The starting design is a nanobody that lies across a helical stretch of its target, a DUF4440 domain-containing protein from Acidobacteriota, and reaches a neighbouring loop and strands.

Target sequence: MRKRIASVCVLAVLLACRADNPEAQVRKAFEACRVAVEAGDATAAMAPLDPAFRGPEGMDRATARFFLMGTFRQGKVGVTEVRNEVAVQGSEAIQAVDLILTSHGGGLLPQDATQRSFRLTWRKRQGEWLLQSVQSL

Starting nanobody: EVQLVESGGGLVQAGGSLGLSCSASGLISDSTMMGWYRQAPGKQREFVARIISSGHTSYADTVKGRFTISRDNAKNTVYLQMNSLKPEDTAVYYCSSRESLTRRYWGQGTLVTVSS

A model of the two together, with the target as the first chain:
Amino acid sequence: MRKRIASVCVLAVLLACRADNPEAQVRKAFEACRVAVEAGDATAAMAPLDPAFRGPEGMDRATARFFLMGTFRQGKVGVTEVRNEVAVQGSEAIQAVDLILTSHGGGLLPQDATQRSFRLTWRKRQGEWLLQSVQSL
Amino acid sequence: EVQLVESGGGLVQAGGSLGLSCSASGLISDSTMMGWYRQAPGKQREFVARIISSGHTSYADTVKGRFTISRDNAKNTVYLQMNSLKPEDTAVYYCSSRESLTRRYWGQGTLVTVSS
Repeated sequence: MRKRIASVCVLAVLLACRADNPEAQVRKAFEACRVAVEAGDATAAMAPLDPAFRGPEGMDRATARFFLMGTFRQGKVGVTEVRNEVAVQGSEAIQAVDLILTSHGGGLLPQDATQRSFRLTWRKRQGEWLLQSVQSL
Repeated sequence: EVQLVESGGGLVQAGGSLGLSCSASGLISDSTMMGWYRQAPGKQREFVARIISSGHTSYADTVKGRFTISRDNAKNTVYLQMNSLKPEDTAVYYCSSRESLTRRYWGQGTLVTVSS
């Protein structure tokens, strides 16, 4: 009885460790980026970007960093998910998000808000999901 | 608050060159991104080139090697030198400044026509 209960508990722990399927891994990487943006942490927000990252309008890593730092200097940014769909195929994933982006000029209430839709392309490299591209829809 | 005025558009033969300029007035900060976009008839506006205050530049793949963006910080002016022009470069060219996630300004555009 106890030996078989212990084996079930070990299996349950192993299954919990494997509960991060590829889709969950991509969603976790995106959430870390979203949280970093709301914290005003450009370094953390940039962490998942592939070295060859391409964003909207020809954005690369240097431009993305510049844009984030400039945006954070003007106030806090809110990122609210309206829709977040993820499809994984092998080492690639496509994510479609609808976001409400808010800007706060130092107050508690947002001064500006805009709704944006994006297609994110992720690629898994050496066990990590890296953001390869962001396209405006 | 920011006003952008493009100039230098016109008619040019394929293989030729043309220089565009964009004068910016109003409040421009060191975090402002300046760029060029274009819109051909019946197509969506597309990115052409961007420059940030550090001097870092970015180009659309379709113009890389042929176009050069530059800026004169003292004059608040951004330039687009277009070489080896092709008929598919025909478009209205717009200057843009972006200061943040939500703050962006556009010029009224200048027409470039490249004849074959």

Numbering runs sequentially along each chain, without an antibody scheme. The binder's CDR1 and CDR2 meet target Phe66, its CDR3 covers target Phe67 and Thr71, and its Tyr37, Arg50 and Arg104 gather around target Glu57. All structures and changes in binding described here are computed, and none has been checked by experiment. Each variant is made from the best design so far, called the parent.

Problem: Binder Ile52 in CDR2 rests against target Phe66. What does I52Y do?

Solution: The variant underperforms in silico. Tyr52 meets target Thr63 and Phe67 instead, the binder shifts, and its His56 loses a hydrogen bond to target Asp60. The hydroxyl-bearing ring may not fit the original arrangement.

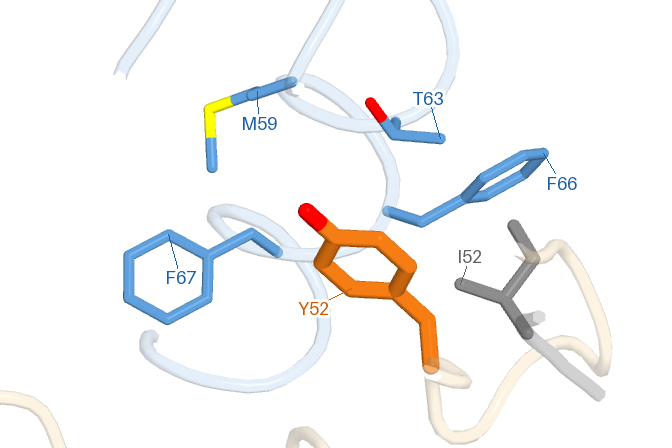
I52Y is shown with the old side chain in gray, the new one in orange, and target Met59, Thr63, Phe66 and Phe67 in blue. Throughout, dashed lines are the polar contacts of just the one model drawn; the text goes by what most predictions agree on, which may be fewer bonds.

Problem: Binder Asp30 grazes target Phe66 and Arg73, and binder Ser58 grazes target Gly58, Asp60 and Thr63. Binder Leu101 contacts target Phe67 and Leu101, with a backbone hydrogen bond to Thr71. How do D30S, S58A and L101I fare together?

Solution: They finish level with the parent in silico and are not kept. Ala58 settles on target Gly58, while Ile101 adds packing against target Thr71 and Val77 but loses the backbone bond. Gains and losses may cancel.

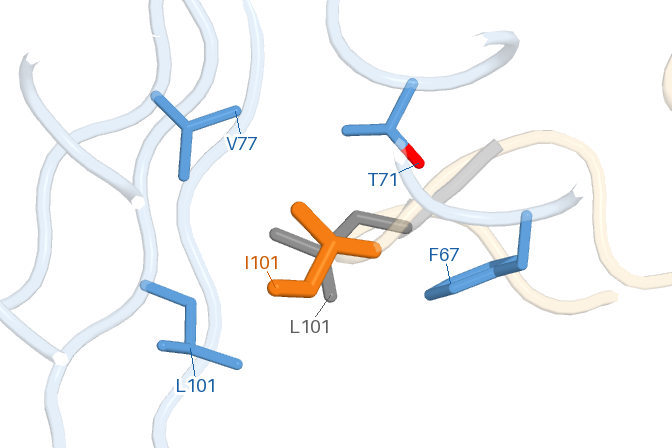
L101I is shown with target Phe67, Thr71, Val77 and Leu101.

Problem: What about S58A alone, replacing the CDR2 serine that only skims the target around Gly58?

Solution: This variant outperforms in silico and becomes the parent. Ala58 packs against target Gly58, binder Arg50 gains a hydrogen bond to target Thr63, and binder Arg98 forms a salt bridge with target Glu57. A methyl group probably suits this close approach better than a hydroxyl. The other two substitutions in the previous variant apparently offset that benefit.

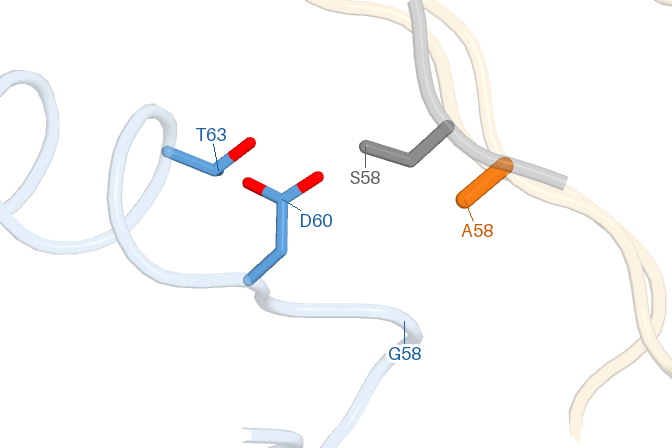
S58A appears beside target Gly58, Asp60 and Thr63.

Problem: Binder Ser54 and Gly55 in CDR2 make no lasting target contact, while binder Leu101 now touches target Phe67, Thr71 and Val77. What follows from S54A, G55D and L101I?

Solution: The variant underperforms by a wide margin in silico. Ala54 and Asp55 remain unengaged, and Ile101 loses target Phe67 and the backbone bond to Thr71. Replacing glycine may also strain CDR2, but the effects cannot be separated.

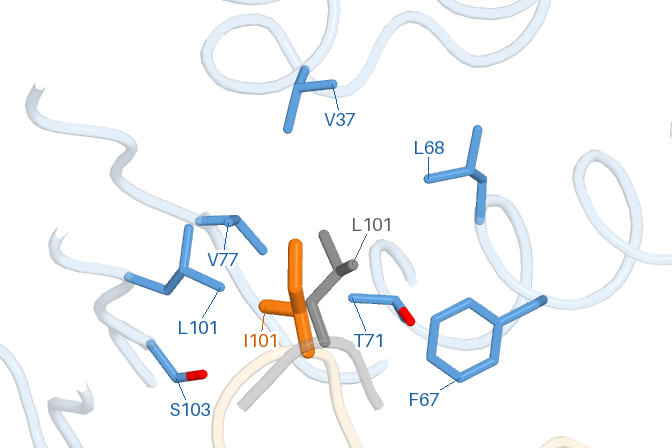
L101I is shown among target residues including Phe67, Thr71 and Val77.

Problem: Binder Ser31 lies against target Phe66, binder His56 brushes target Asp60 and Thr63, and binder Leu101 sits on the patch around target Phe67. Do S31P, H56F and L101M help or hurt?

Solution: Together they underperform in silico. Phe56 gains target Thr63 and Phe66, and Met101 keeps the leucine's contacts. However, Pro31 disengages and binder Asp30 loses its salt bridge to target Arg73, perhaps because proline reshapes CDR1.

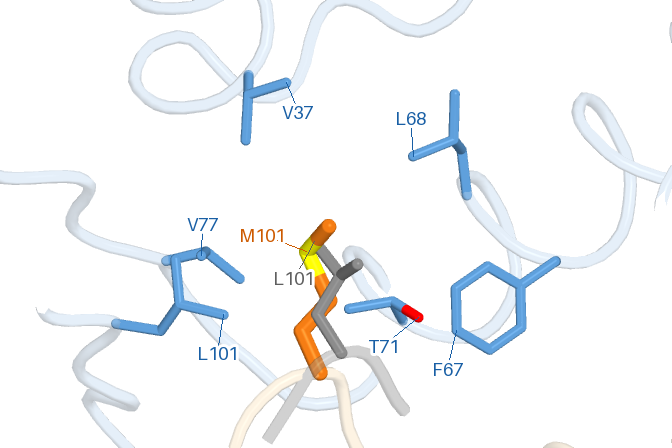
L101M appears with target residues including Phe67, Thr71 and Val77.

Problem: Binder Ala58 touches target Gly58, binder Arg98 pairs with target Glu57 and leans on Phe67, and binder Ser100 meets target Thr71. What comes of A58L, R98V and S100Y?

Solution: In silico, the variant underperforms severely. No reliable binding arrangement emerges, so new contacts cannot be read. Enlarging two small residues while removing a salt bridge is a plausible cause.

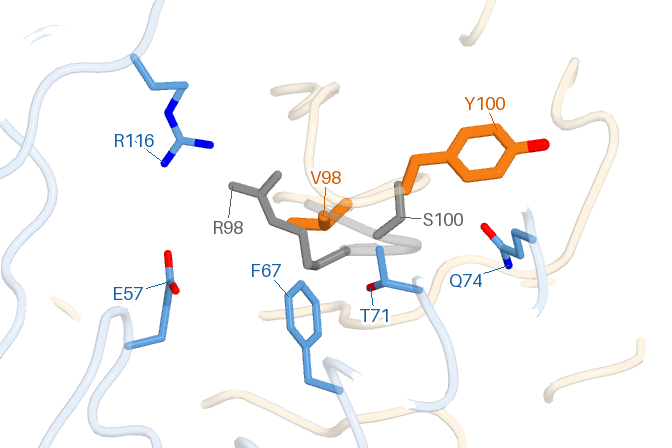
S100Y and R98V are shown with target Glu57, Phe67, Thr71, Gln74 and Arg116.

Problem: Binder Ser29 grazes target Gln74, binder Ser31 contacts target Phe66, and binder His56 skims target Asp60 and Thr63. How do S29Y, S31T and H56Y compare?

Solution: The combination underperforms in silico. Thr31 contacts target Gly70 instead of Phe66, and neither tyrosine finds a steady partner. The rings seem to add bulk without useful packing.

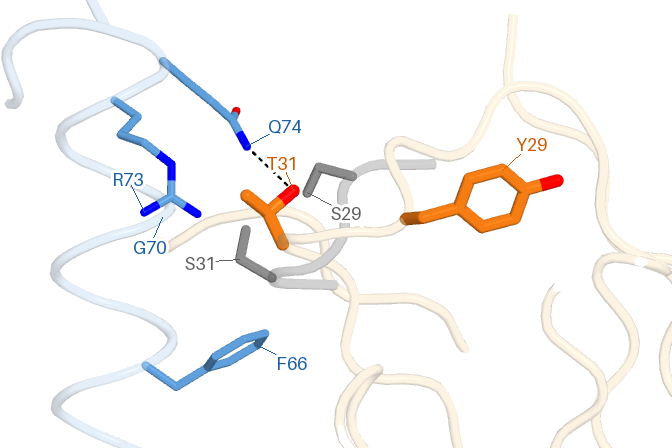
S31T and S29Y appear with target Phe66, Gly70, Arg73 and Gln74.

Problem: Binder Thr102 in CDR3 lies on a target strand, at the target's Leu101, Thr102 and Ser103. What does T102D do?

Solution: It underperforms heavily in silico, leaving the binder's placement uncertain. A likely reason is that a charged group is costly to strip of water where a compact, neutral residue used to pack.

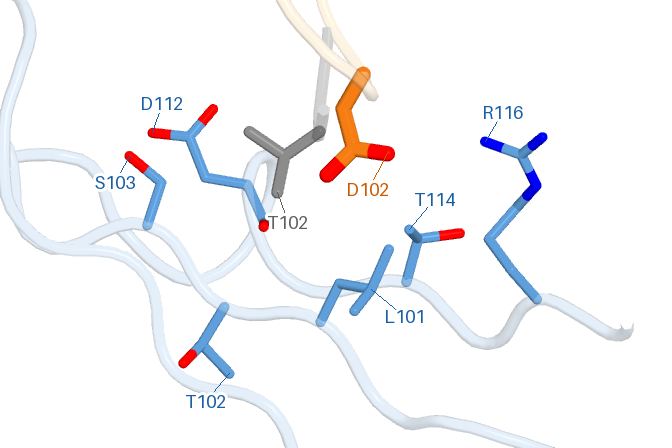
T102D is shown with target residues including Leu101, Ser103, Asp112 and Arg116.

Problem: Binder Ser100 in CDR3 rests on target Thr71. What happens when S100A removes its hydroxyl?

Solution: The variant greatly underperforms in silico. Ala100 only brushes target Phe67, Thr71 and Gln74, and binder Asp30 loses its salt bridge to target Arg73. Serine may help seat the loop, although the contacts do not fully explain so large a drop.

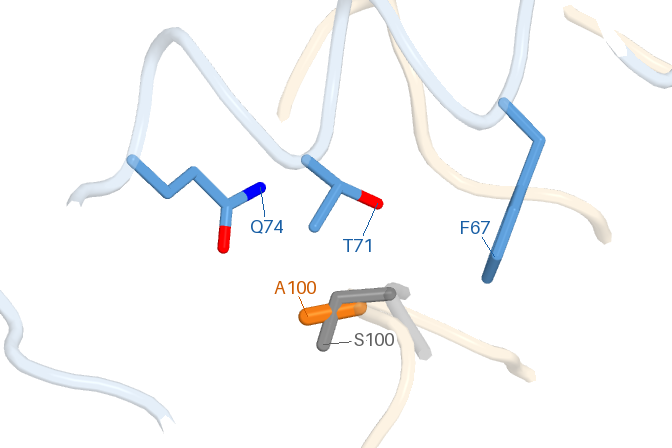
S100A appears beside target Phe67, Thr71 and Gln74.

Problem: Binder Asp30 pairs with target Arg73, and binder Arg98 and Arg104 both pair with target Glu57. How do D30S, R98Y and R104Q fare?

Solution: They underperform sharply in silico, with no dependable model of the complex. Losing the charges behind these salt bridges probably matters, though no single substitution can be blamed.

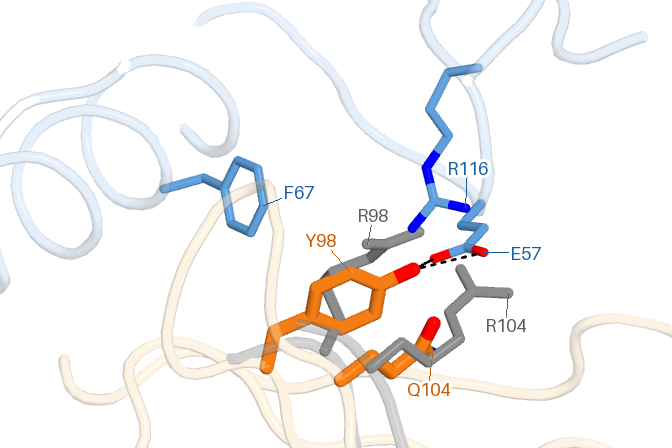
R98Y and R104Q are shown with target Glu57, Phe67 and Arg116.

Problem: Binder Thr102 contacts the target strand from Leu101 to Ser103. What if T102R puts a positive charge there?

Solution: This variant also underperforms by far in silico and finds no settled position. Since both charges fare poorly, the site appears to prefer a compact, neutral side chain.

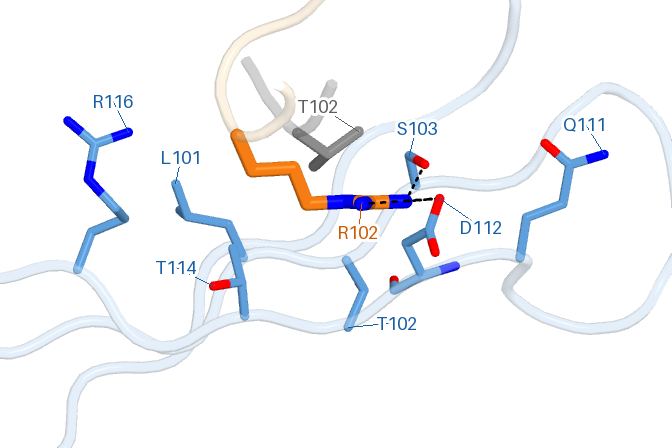
T102R appears with target residues including Leu101, Ser103, Asp112 and Arg116.

Problem: In the current parent, binder Ile52 lightly touches target Thr63 and Phe66. What is the effect of I52K?

Solution: Lysine underperforms drastically in silico, and the binder cannot be placed with confidence. Its charge probably suits this largely nonpolar patch poorly, even with target Asp60 nearby.

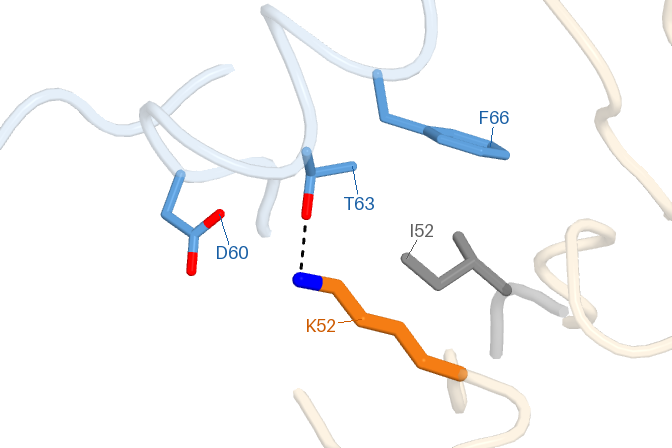
I52K is shown with target Asp60, Thr63 and Phe66.

Problem: Binder Ser31 meets target Phe66, binder Ser100 meets target Thr71, and binder Leu101 covers target Phe67, Thr71 and Val77. What do S31N, S100T and L101G bring?

Solution: The variant underperforms steeply in silico and yields no trustworthy contacts. Glycine removes a hydrophobic anchor and may loosen CDR3, but the other substitutions could contribute.

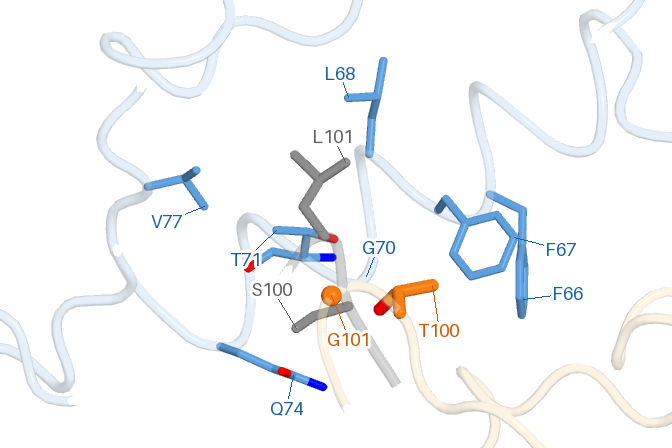
L101G and S100T appear with target residues including Phe67, Thr71, Gln74 and Val77.

Problem: Binder Ile52 skims target Thr63 and Phe66, binder Leu101 covers the patch around target Phe67, and binder Arg104 pairs with target Glu57. Where do I52R, L101I and R104Y lead?

Solution: In silico they underperform strongly, and the binding geometry is unresolved. Adding charge beside target Phe66 while removing it beside Glu57 may be unfavorable at both sites.

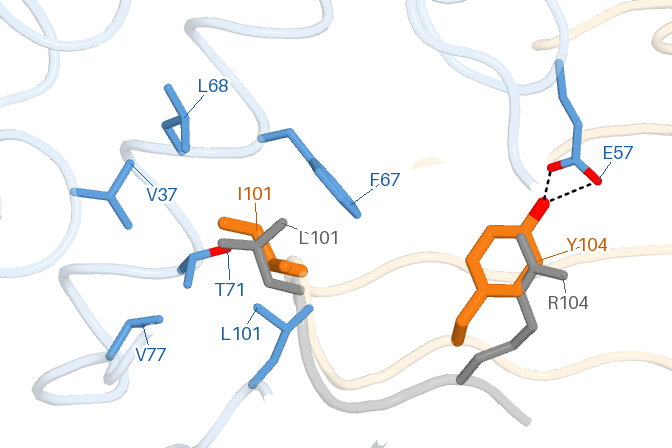
L101I and R104Y are shown with target residues including Glu57, Phe67, Thr71 and Val77.

Problem: Binder Thr32 has no stable target contact, binder Ile52 grazes target Thr63 and Phe66, and binder His56 grazes target Asp60 and Thr63. What results from T32A, I52F and H56M?

Solution: The variant outperforms in silico and is kept. Phe52 and Met56 both pack against target Thr63 and Phe66, while Ala32 stays unengaged. Fuller nonpolar coverage of the helix probably outweighs the lost salt bridge between binder Asp30 and target Arg73, though none of these substitutions is tested alone. Phenylalanine lacks the hydroxyl of the earlier Tyr52, but its neighbours differ too.

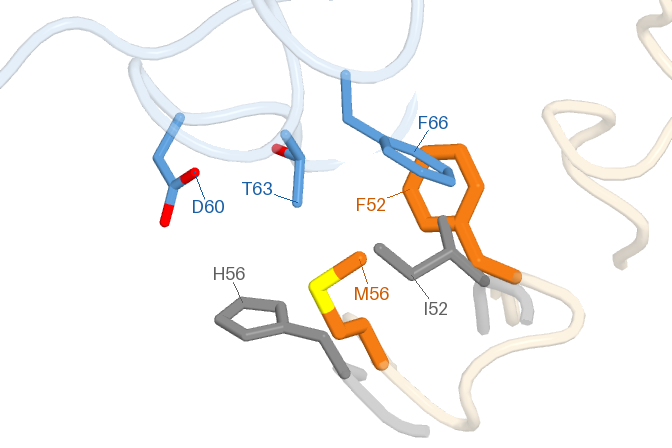
I52F and H56M appear with target Asp60, Thr63 and Phe66.

The best design overall carries T32A, I52F, H56M and S58A. It far outperforms the starting design in silico, and its interface is predicted with moderate confidence.

Final nanobody: EVQLVESGGGLVQAGGSLGLSCSASGLISDSAMMGWYRQAPGKQREFVARIFSSGMTAYADTVKGRFTISRDNAKNTVYLQMNSLKPEDTAVYYCSSRESLTRRYWGQGTLVTVSS

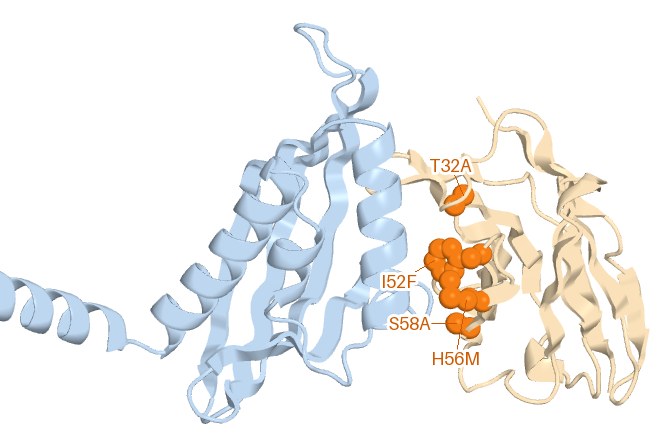
The final complex shows the target in pale blue, the binder in pale orange, and the side chains changed by T32A, I52F, H56M and S58A as orange spheres.

The predictions favor uncharged, nonpolar packing over target Thr63 and Phe66, supplied here by binder Phe52 and Met56, and a small alanine at binder position 58 against target Gly58. In CDR3, they favor keeping Ser100 against target Thr71, binder Leu101 on the Phe67 patch with its backbone bond to Thr71, and the compact, neutral binder Thr102 on the target strand. Target Glu57 appears best served by hydrogen bonds from binder Tyr37 and Arg50 and a salt bridge from binder Arg104.

On the binder, the predictions argue against charge at positions 52 and 102, tyrosine at 52 and alanine at 100. Less firmly, because these changes come only in combinations, they also discourage replacing Ser31, Arg98, Leu101 or Arg104, or putting bulky side chains at positions 58 and 100.